# Mutating an antibody Fv against a ketosteroid isomerase-related protein

A bulky tryptophan on the target's last helix marks one edge of the site, which also takes in another helix and several acidic loop residues. The target is a ketosteroid isomerase-related protein from Pseudomonadota, possibly a single domain of it. All structures and binding outcomes here are computed predictions, not measurements.

Target: MSTEANVAVARQFYDCFSAGDLEGVMATMSEDARFRVPGKPDEFGSAGWYDKAKIRRLFELMISRLKNGLRMEVLSVLADGDRVALEVASDGELENGRRYNNEYFVLFTIANGKIKEVREYNDTLHAYKTWIED

Starting Fv: VH: QVQLVESGGGLIQPGGSLRLSCAASGFTIRGFEMSWVRQAPGKGLEWVSVIEFGGSTYYADSVKGRFTISRDNSKNTLYLQMNSLRAEDTAVYYCARVLFLDSTIEYWGQGTLVTVSS VL: QSALTQPPSASGSPGQSVTISCTGTSSDIGAYDYVSWYQQHPGKAPKLMIYEVSKRPSGVPDRFSGSKSGNTASLTVSGLQAEDEADYYCSSVGSDWTSVVFGGGTKLTVL

Structure prediction before any mutation:
Amino acid sequence: MSTEANVAVARQFYDCFSAGDLEGVMATMSEDARFRVPGKPDEFGSAGWYDKAKIRRLFELMISRLKNGLRMEVLSVLADGDRVALEVASDGELENGRRYNNEYFVLFTIANGKIKEVREYNDTLHAYKTWIED
Amino acid sequence: QVQLVESGGGLIQPGGSLRLSCAASGFTIRGFEMSWVRQAPGKGLEWVSVIEFGGSTYYADSVKGRFTISRDNSKNTLYLQMNSLRAEDTAVYYCARVLFLDSTIEYWGQGTLVTVSS
Amino acid sequence: QSALTQPPSASGSPGQSVTISCTGTSSDIGAYDYVSWYQQHPGKAPKLMIYEVSKRPSGVPDRFSGSKSGNTASLTVSGLQAEDEADYYCSSVGSDWTSVVFGGGTKLTVL
């Protein structure tokens, strides 16, 4: 597939996420997709590589704790062949009143029009203070 | 490399109190969901309590109001404070690390025996 | 606390296969793929054998396998060996996702 088509798949992931369309998010991913959740594994129990089923469950949990969903804005794009890197900003409010407005750099690998692999990097201190801290 | 070592069990009379400890190594307990599971002699496994990320705690109905799960992140240690103990609380108590978003117990401690008897 | 039903016992001869069932409801085993199996030898702590229905942790032999159909999960032990004689417990996520629900256990005897 063209680099432009691969970029469109990666953008659709976030467009669906912003629209609260979890089925649309999952549909961008191949059945054997892997998603890297950031964090040091002995510091963050949530860190590591997730298969498609487990990342869906994480997204369900996040959505359930959010007041009005999570807006995901793509700020910039760098792409070469089947690899798409996106700079992303999130904005949302948890049911507990905490504001989650993280910054991400995310590397997608696209195969046959589907996301095969995601490597997410973000501000883990902000994520910790928003989602994990007592 | 992950290790969970329980201590603090023993013989106690009904109405008494005990505090169990679970020393964790190979990971930082702050970032993980941790549980206590017990097993009465000759019986099956019974979930007792969990402490989640963010410090929220949950209890089985059989112990609610009498037991308190807590942790000391500076000592990397999980606790179970057991008050108003009854004969039916007699069991081996296991410390457990729970796999995130799965309820699977990845790692079990060796257990510590609590006997509640007159 | 046991909401999951297991047979109290099972048996087989060395080299045979044995299947242990774990029956829940459409709200737990039927709804989610979060079934685990634990092996417990006498006097020892339980050991995780299978998680997420069919996944094996590192170090668990491939003669242990898991599956589910509808509201029933199954553990199959093939090529039975003497050391497989133990108690086996299934578990599922509780309805509030914060608790673990165990089956009553199955004593496996190798004849």
């Amino acid at each position: 597939m063209s680099t432009e088509a691969n970029v469109a798949v990666a953008r659709q992931f976030y467009d669906c996420f912003s629209a609260g369309d979890l089925e649309g998010v999952m549909a961008t991913m191949s059945e054997d997709a892997r998603f890297r959740v950031p964090g040091k594994p002995d510091e963050f129990g949530s860190a590591g590589w997730y298969d498609k089923a487990k990342i869906r469950r994480l997204f369900e949990l996040m959505i359930s704790r959010l007041k009005n969903g999570l807006r995901m804005e793509v700020l910039s794009v760098l792409a070469d062949g089947d690899r798409v890197a996106l700079e992303v900003a999130s904005d949302g409010e948890l049911e507990n009143g905490r504001r989650y407005n993280n910054e991400y750099f995310v590397l997608f690998t696209i195969a046959n029009g589907k996301i095969k692999e995601v490597r997410e990097y973000n501000d883990t201190l902000h994520a910790y203070k928003t989602w994990i801290e007592d | 490399q992950v290790q969970l070592v329980e201590s603090g069990g023993g013989l106690i009379q009904p109405g008494g109190s005990l505090r169990l400890s679970c020393a964790a190594s190979g990971f930082t307990i702050r970032g993980f969901e941790m549980s206590w599971v017990r097993q009465a002699p000759g019986k099956g496994l019974e979930w007792v309590s969990v402490i989640e990320f963010g410090g929220s705690t949950y209890y089985a109905d059989s112990v609610k109001g009498r037991f308190t799960i807590s942790r000391d992140n500076s000592k990397n240690t999980l606790y179970l404070q057991m008050n108003s103990l009854r004969a039916e609380d007699t069991a081996v108590y296991y410390c457990a690390r729970v796999l995130f978003l799965d309820s699977t117990i990845e790692y079990w401690g060796q257990g510590t025996l609590v006997t509640v008897s007159s | 606390q046991s909401a999951l039903t297991q047979p109290p016992s099972a048996s087989g001869s060395p080299g045979q296969s044995v299947t242990i069932s774990c029956t829940g409801t459409s709200s737990d085993i039927g709804a989610y793929d979060y079934v685990s199996w634990y092996q417990q030898h006498p006097g020892k702590a339980p050991k995780l054998m299978i998680y997420e229905v069919s996944k094996r942790p590192s170090g668990v032999p491939d003669r242990f396998s898991g599956s589910k159909s509808g509201n029933t999960a199954s553990l199959t032990v093939s090529g039975l060996q003497a050391e497989d004689e133990a108690d086996y417990y299934c578990s599922s996520v509780g309805s509030d996702w914060t608790s673990v629900v165990f089956g009553g256990g199955t004593k496996l005897t190798v004849l």

Numbering runs sequentially along each chain. Each mutant is made from the running best, initially the starting Fv.

## Heavy-chain Gly54→Ala

Gly54, in CDR-H2, forms a backbone-to-backbone hydrogen bond with target Ile132. The mutant is predicted to bind about equally well and is not kept. Alanine only grazes target Arg65 and Trp131, and heavy-chain Arg71 loses its salt bridge to target Asp134. New packing elsewhere, including light-chain Tyr34 on target Asp51, may compensate.

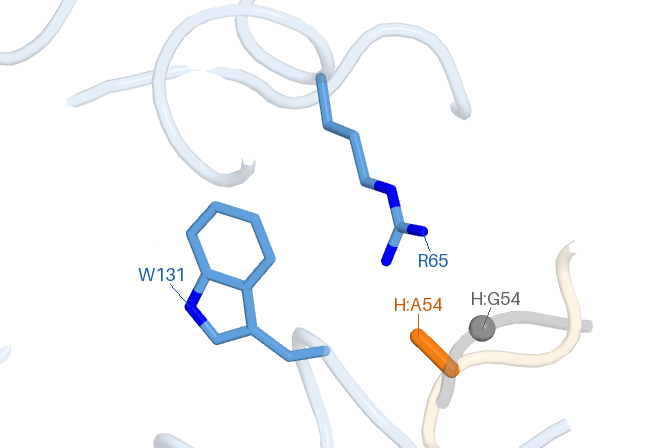
Heavy-chain Gly54→Ala near target Arg65 and Trp131, with the old binder laid onto the new pose (old side chain gray, new orange, target blue). Each close-up shows one of several predicted models, with close polar atoms joined by dashes; the discussion ignores those that don't recur across predictions.

## Heavy-chain Thr28→Ser

Thr28, in CDR-H1, hydrogen-bonds backbone to backbone with target Asp42. Predicted affinity stays level with the running best, which stands. Serine makes no lasting contact, but heavy-chain Arg30 gains a hydrogen bond to target Tyr128, possibly an even trade.

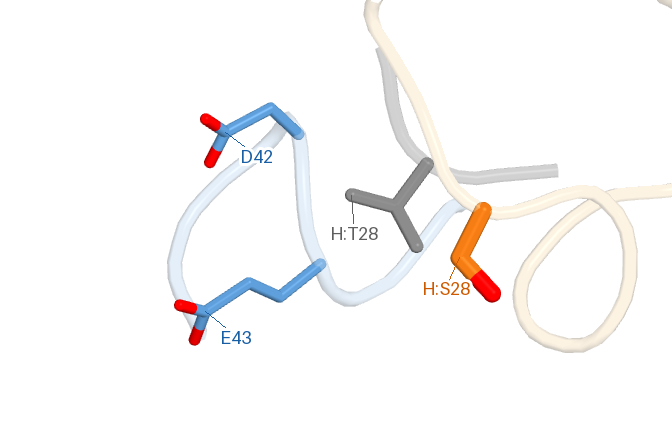
Heavy-chain Thr28→Ser beside target Asp42 and Glu43.

## Heavy-chain Gly55→His

The backbone of Gly55, in CDR-H2, hydrogen-bonds to target Asp134. With histidine here, computed affinity roughly matches the running best, so glycine stays. His55 both hydrogen-bonds to Asp134 and rests against it, suggesting room for a side chain but little reward.

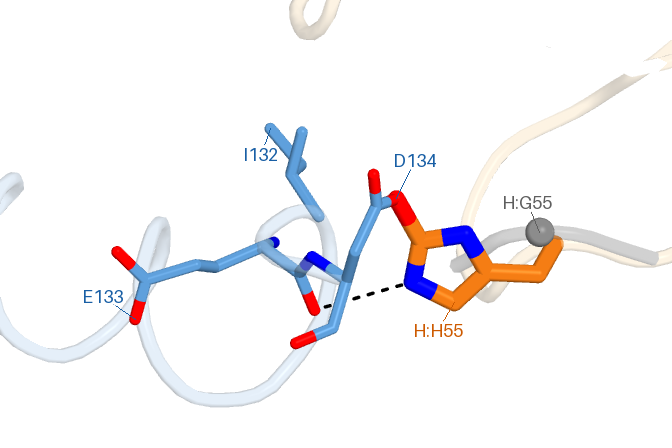
Heavy-chain Gly55→His by target Ile132, Glu133 and Asp134, with the old binder overlaid on the new pose.

## Light-chain Lys55→Arg

Lys55, in CDR-L2, forms a salt bridge with target Asp51. The mutant is expected to bind about as well as the running best and is set aside. Arginine keeps the charge but finds no stable partner, while heavy-chain Arg30 again hydrogen-bonds to target Tyr128. The salt bridge seems dispensable.

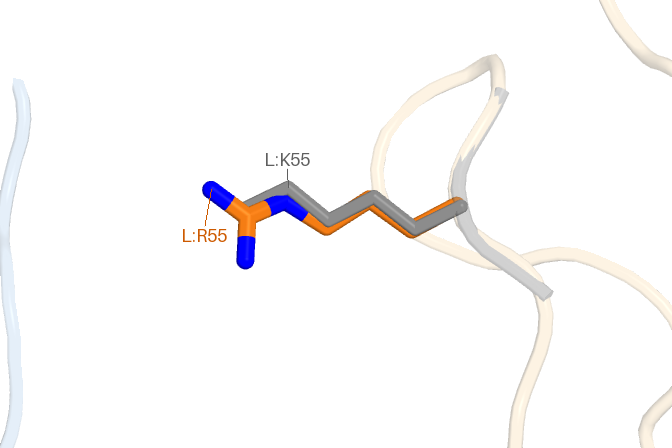
Light-chain Lys55→Arg, with the old binder overlaid on the new pose and no target residue near enough to draw.

## Heavy-chain Arg30→Ser

Arg30, in CDR-H1, lies against target Tyr128. Predicted affinity rises far above the running best, and Ser30 is carried forward. Serine both packs against the tyrosine and hydrogen-bonds to it. Arginine makes such a bond in earlier mutants without a net gain, so the advantage probably lies in fitting a small, neutral group where a long, flexible cation sat.

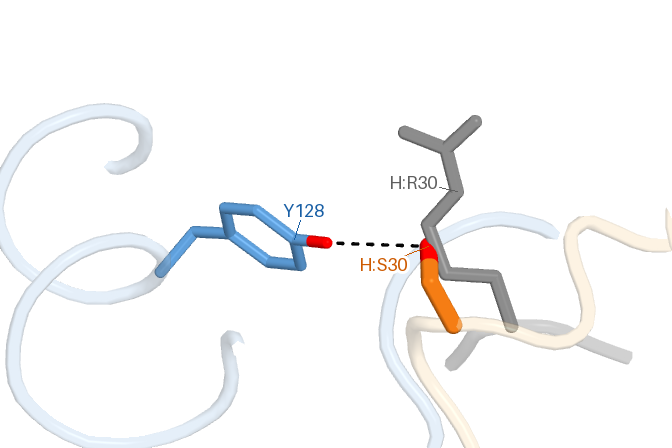
Heavy-chain Arg30→Ser next to target Tyr128.

## Heavy-chain Phe27→Trp

Phe27, in CDR-H1, rests on target Asp42. Computed affinity is about unchanged with tryptophan, and the running best holds. The larger ring only brushes Asp42, and heavy-chain Ser30 stops packing on target Tyr128. Another aromatic residue appears acceptable here.

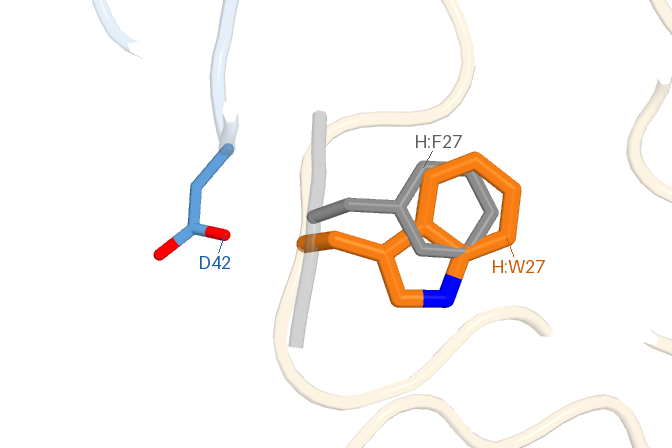
Heavy-chain Phe27→Trp near target Asp42.

## Light-chain Trp97→Gly

Trp97, in CDR-L3, packs against target Arg57. The mutant is predicted to bind better and becomes the running best, now carrying heavy-chain Ser30 and light-chain Gly97. Glycine has no persistent target contact, so the contacts do not explain the gain. Removing the indole may relieve crowding around Arg57.

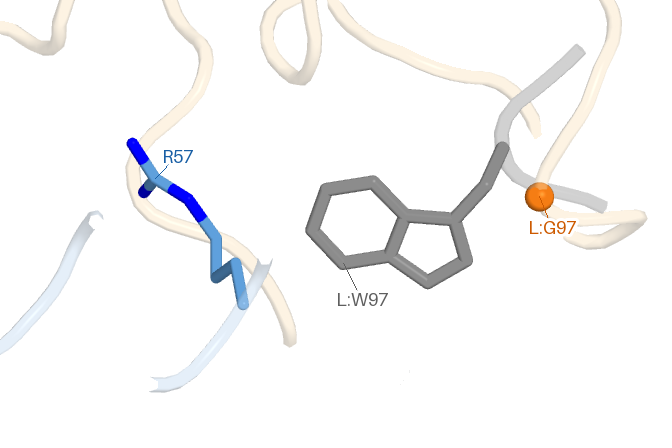
Light-chain Trp97→Gly beside target Arg57.

## Heavy-chain Leu99→Pro

Leu99, in CDR-H3, just reaches target Lys54. Predicted affinity sinks below the running best, and leucine stays. Proline makes no steady contact, and the loss of a like-charge approach between light-chain Glu52 and target Asp51 does not rescue it. Its rigid backbone may distort the loop that presents heavy-chain Phe100 and Leu101.

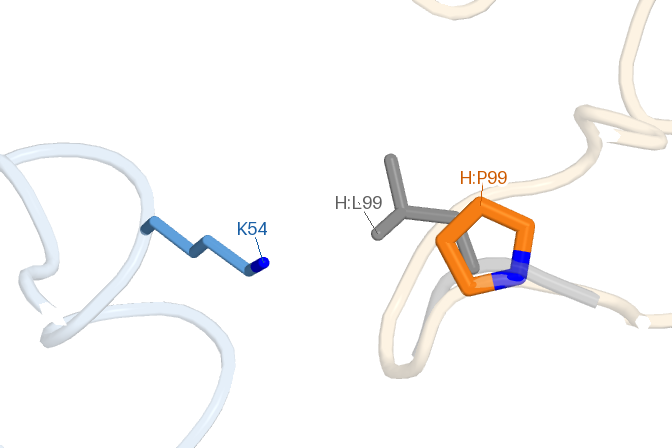
Heavy-chain Leu99→Pro near target Lys54.

## Heavy-chain Leu101→Glu

Leu101, in CDR-H3, packs along a target helix, against Lys54, Arg57, Leu58 and Leu61. With glutamate, computed affinity falls far below the running best, and the mutation is dropped. Only the Leu61 contact survives, and no salt bridge forms despite the nearby positive charges. The leucines and the aliphatic stems of Lys54 and Arg57 probably make a greasy surface that suits a carboxylate poorly.

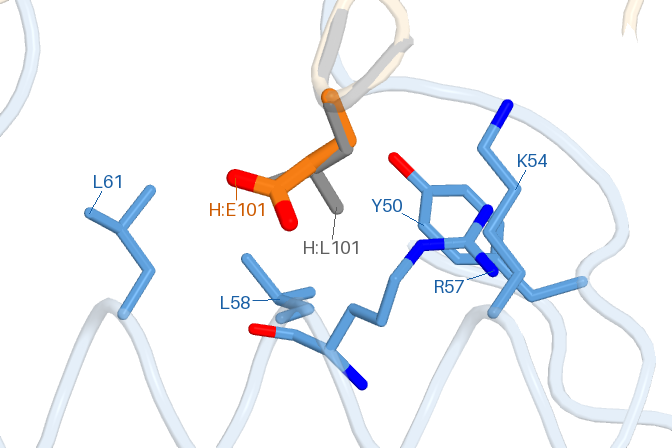
Heavy-chain Leu101→Glu with target Tyr50, Lys54, Arg57, Leu58 and Leu61.

## Heavy-chain Phe27→Arg

Phe27 still sits against target Asp42. The arginine mutant is predicted to bind far worse and is discarded. Arg27 keeps the packing and adds a salt bridge to Asp42, but heavy-chain Thr28 loses its backbone bond there, and heavy-chain Leu101 leaves target Lys54 and Leu61. Since tryptophan is tolerated, an aromatic ring may support the shape of CDR-H1 in a way arginine cannot.

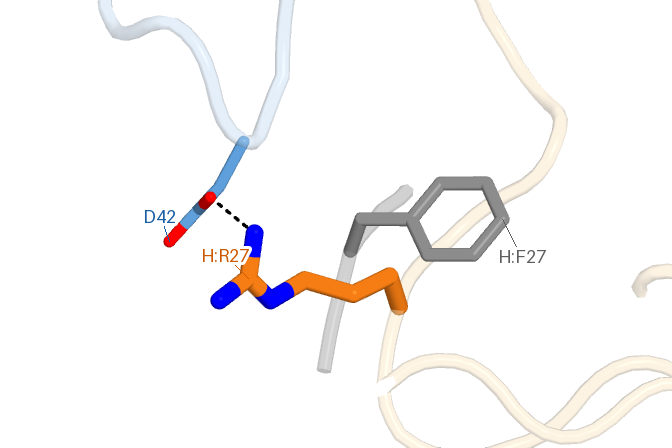
Heavy-chain Phe27→Arg at target Asp42.

## Heavy-chain Phe32→Leu

Phe32, in CDR-H1, lies across the target loop of Asp42, Glu43, Phe44 and Gly45. Predicted affinity drops far below the running best, so phenylalanine stays. Leucine reaches only Gly45. Heavy-chain Phe53 also shifts from target Gly45 toward Leu61, and heavy-chain Gly54 loses its bond to target Trp131. Hydrophobicity alone seems insufficient without a broad, flat ring.

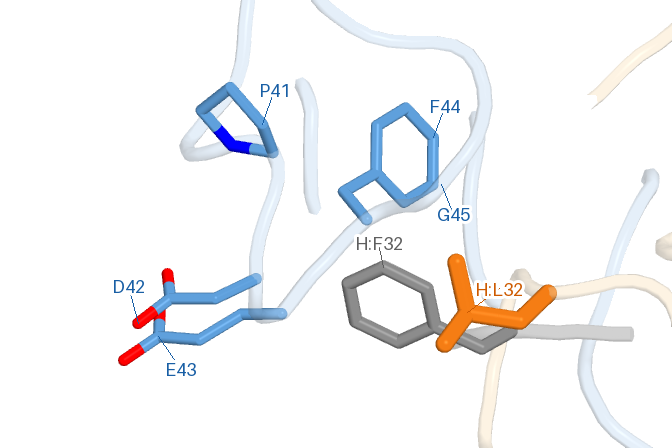
Heavy-chain Phe32→Leu against the target loop from Pro41 to Gly45.

## Heavy-chain Gly54→Asn

In the running best, Gly54 makes backbone hydrogen bonds with target Trp131 and Ile132. With asparagine, computed affinity is far lower, and the mutant is not kept. Asn54 only skims those residues and target Arg65, while heavy-chain Phe53 trades its contacts with target Gly45, Ser46 and Arg65 for Leu61 and Trp131. Alanine is tolerated in the starting Fv, so this spot may admit only the smallest residues.

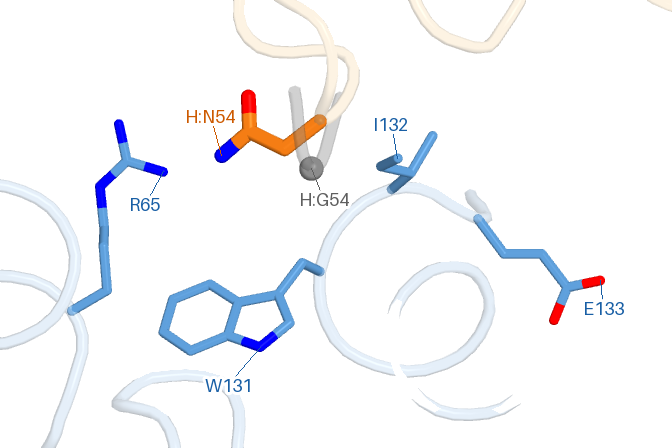
Heavy-chain Gly54→Asn among target Arg65, Trp131, Ile132 and Glu133.

## Heavy-chain Gly31→Arg

Gly31, in CDR-H1, pairs its backbone with that of target Gly45. The mutant is expected to bind worse, and glycine stays. Arginine keeps that hydrogen bond and packs on target Glu43 and Phe44, but heavy-chain Phe27 and Thr28 both lose target Asp42. The added bulk probably nudges the two loops out of register.

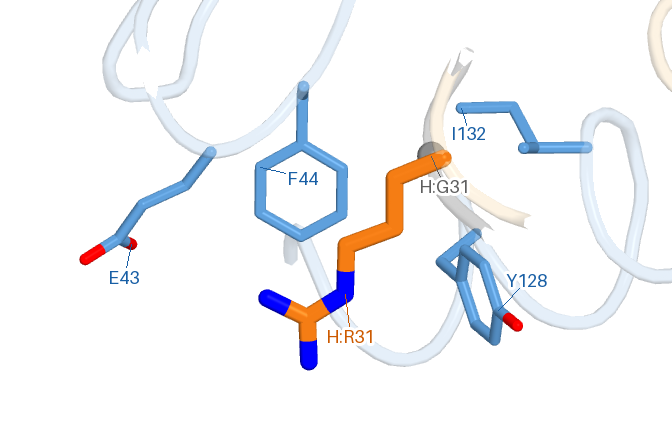
Heavy-chain Gly31→Arg with target Glu43, Phe44, Tyr128 and Ile132.

## Heavy-chain Phe32→Asn

Phe32 covers the target loop from Asp42 to Gly45. Predicted affinity sinks far below the running best, which is retained. Asparagine scarcely reaches Gly45, heavy-chain Phe53 loses that residue, and heavy-chain Gly54 loses its bonds to target Trp131 and Ile132. As with leucine, a smaller side chain seems to unsettle CDR-H2 too.

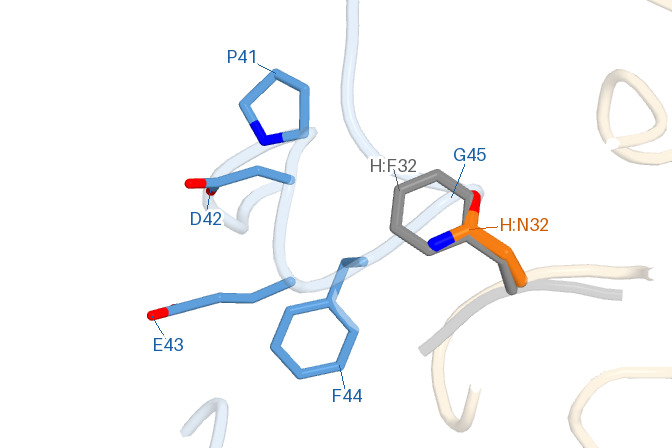
Heavy-chain Phe32→Asn facing target Pro41 through Gly45.

## Heavy-chain Phe32→Trp

The same phenylalanine, spanning target Asp42 to Gly45, becomes tryptophan. Computed affinity decreases relative to the running best, and the mutation is left out. Trp32 packs on target Phe44 and Gly45 and hydrogen-bonds to the backbone of target Pro41, but no longer covers Asp42 or Glu43. The penalty is milder than with leucine or asparagine, suggesting that aromatic character helps and phenylalanine's shape fits best.

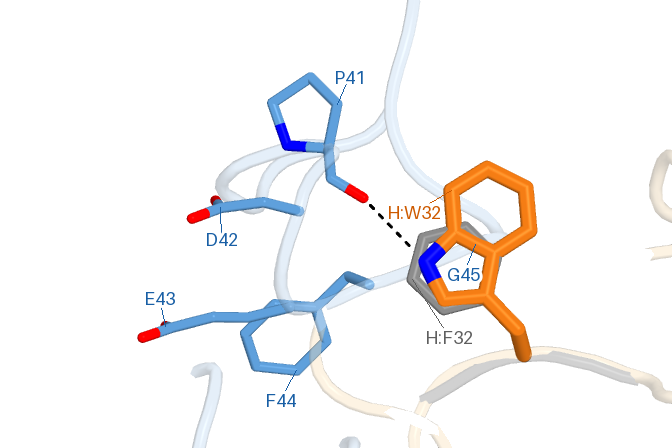
Heavy-chain Phe32→Trp alongside target Pro41 through Gly45.

## What this target wants

The best design overall combines heavy-chain Arg30→Ser with light-chain Trp97→Gly. It is predicted to bind far better than the starting Fv, with a confidently modelled interface.

Final Fv: VH: QVQLVESGGGLIQPGGSLRLSCAASGFTISGFEMSWVRQAPGKGLEWVSVIEFGGSTYYADSVKGRFTISRDNSKNTLYLQMNSLRAEDTAVYYCARVLFLDSTIEYWGQGTLVTVSS VL: QSALTQPPSASGSPGQSVTISCTGTSSDIGAYDYVSWYQQHPGKAPKLMIYEVSKRPSGVPDRFSGSKSGNTASLTVSGLQAEDEADYYCSSVGSDGTSVVFGGGTKLTVL

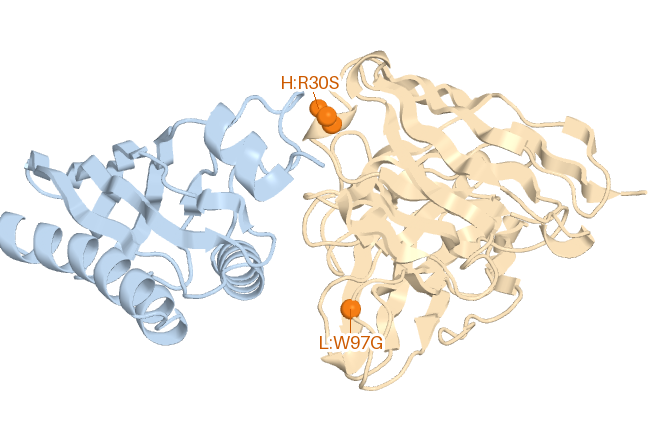
The final complex, with the target pale blue, the binder pale orange and the mutated positions as orange spheres.

The predictions favor heavy-chain Phe32 across the target's Asp42–Gly45 loop, supported by an aromatic residue at heavy-chain 27. They favor hydrophobic heavy-chain Leu101 on target Leu58 and Leu61, where the unmutated heavy-chain Phe100 also packs.

Elsewhere they favor small residues: heavy-chain Ser30 at target Tyr128, heavy-chain Gly31 and Gly54 where backbones meet, and glycine over tryptophan at light-chain 97, near target Arg57.

They disfavor proline at heavy-chain 99, asparagine at heavy-chain 54, and replacing heavy-chain Phe32 with smaller or larger side chains. They also disfavor adding charge at heavy-chain 27, 31 or 101, even with an opposite charge nearby on the target.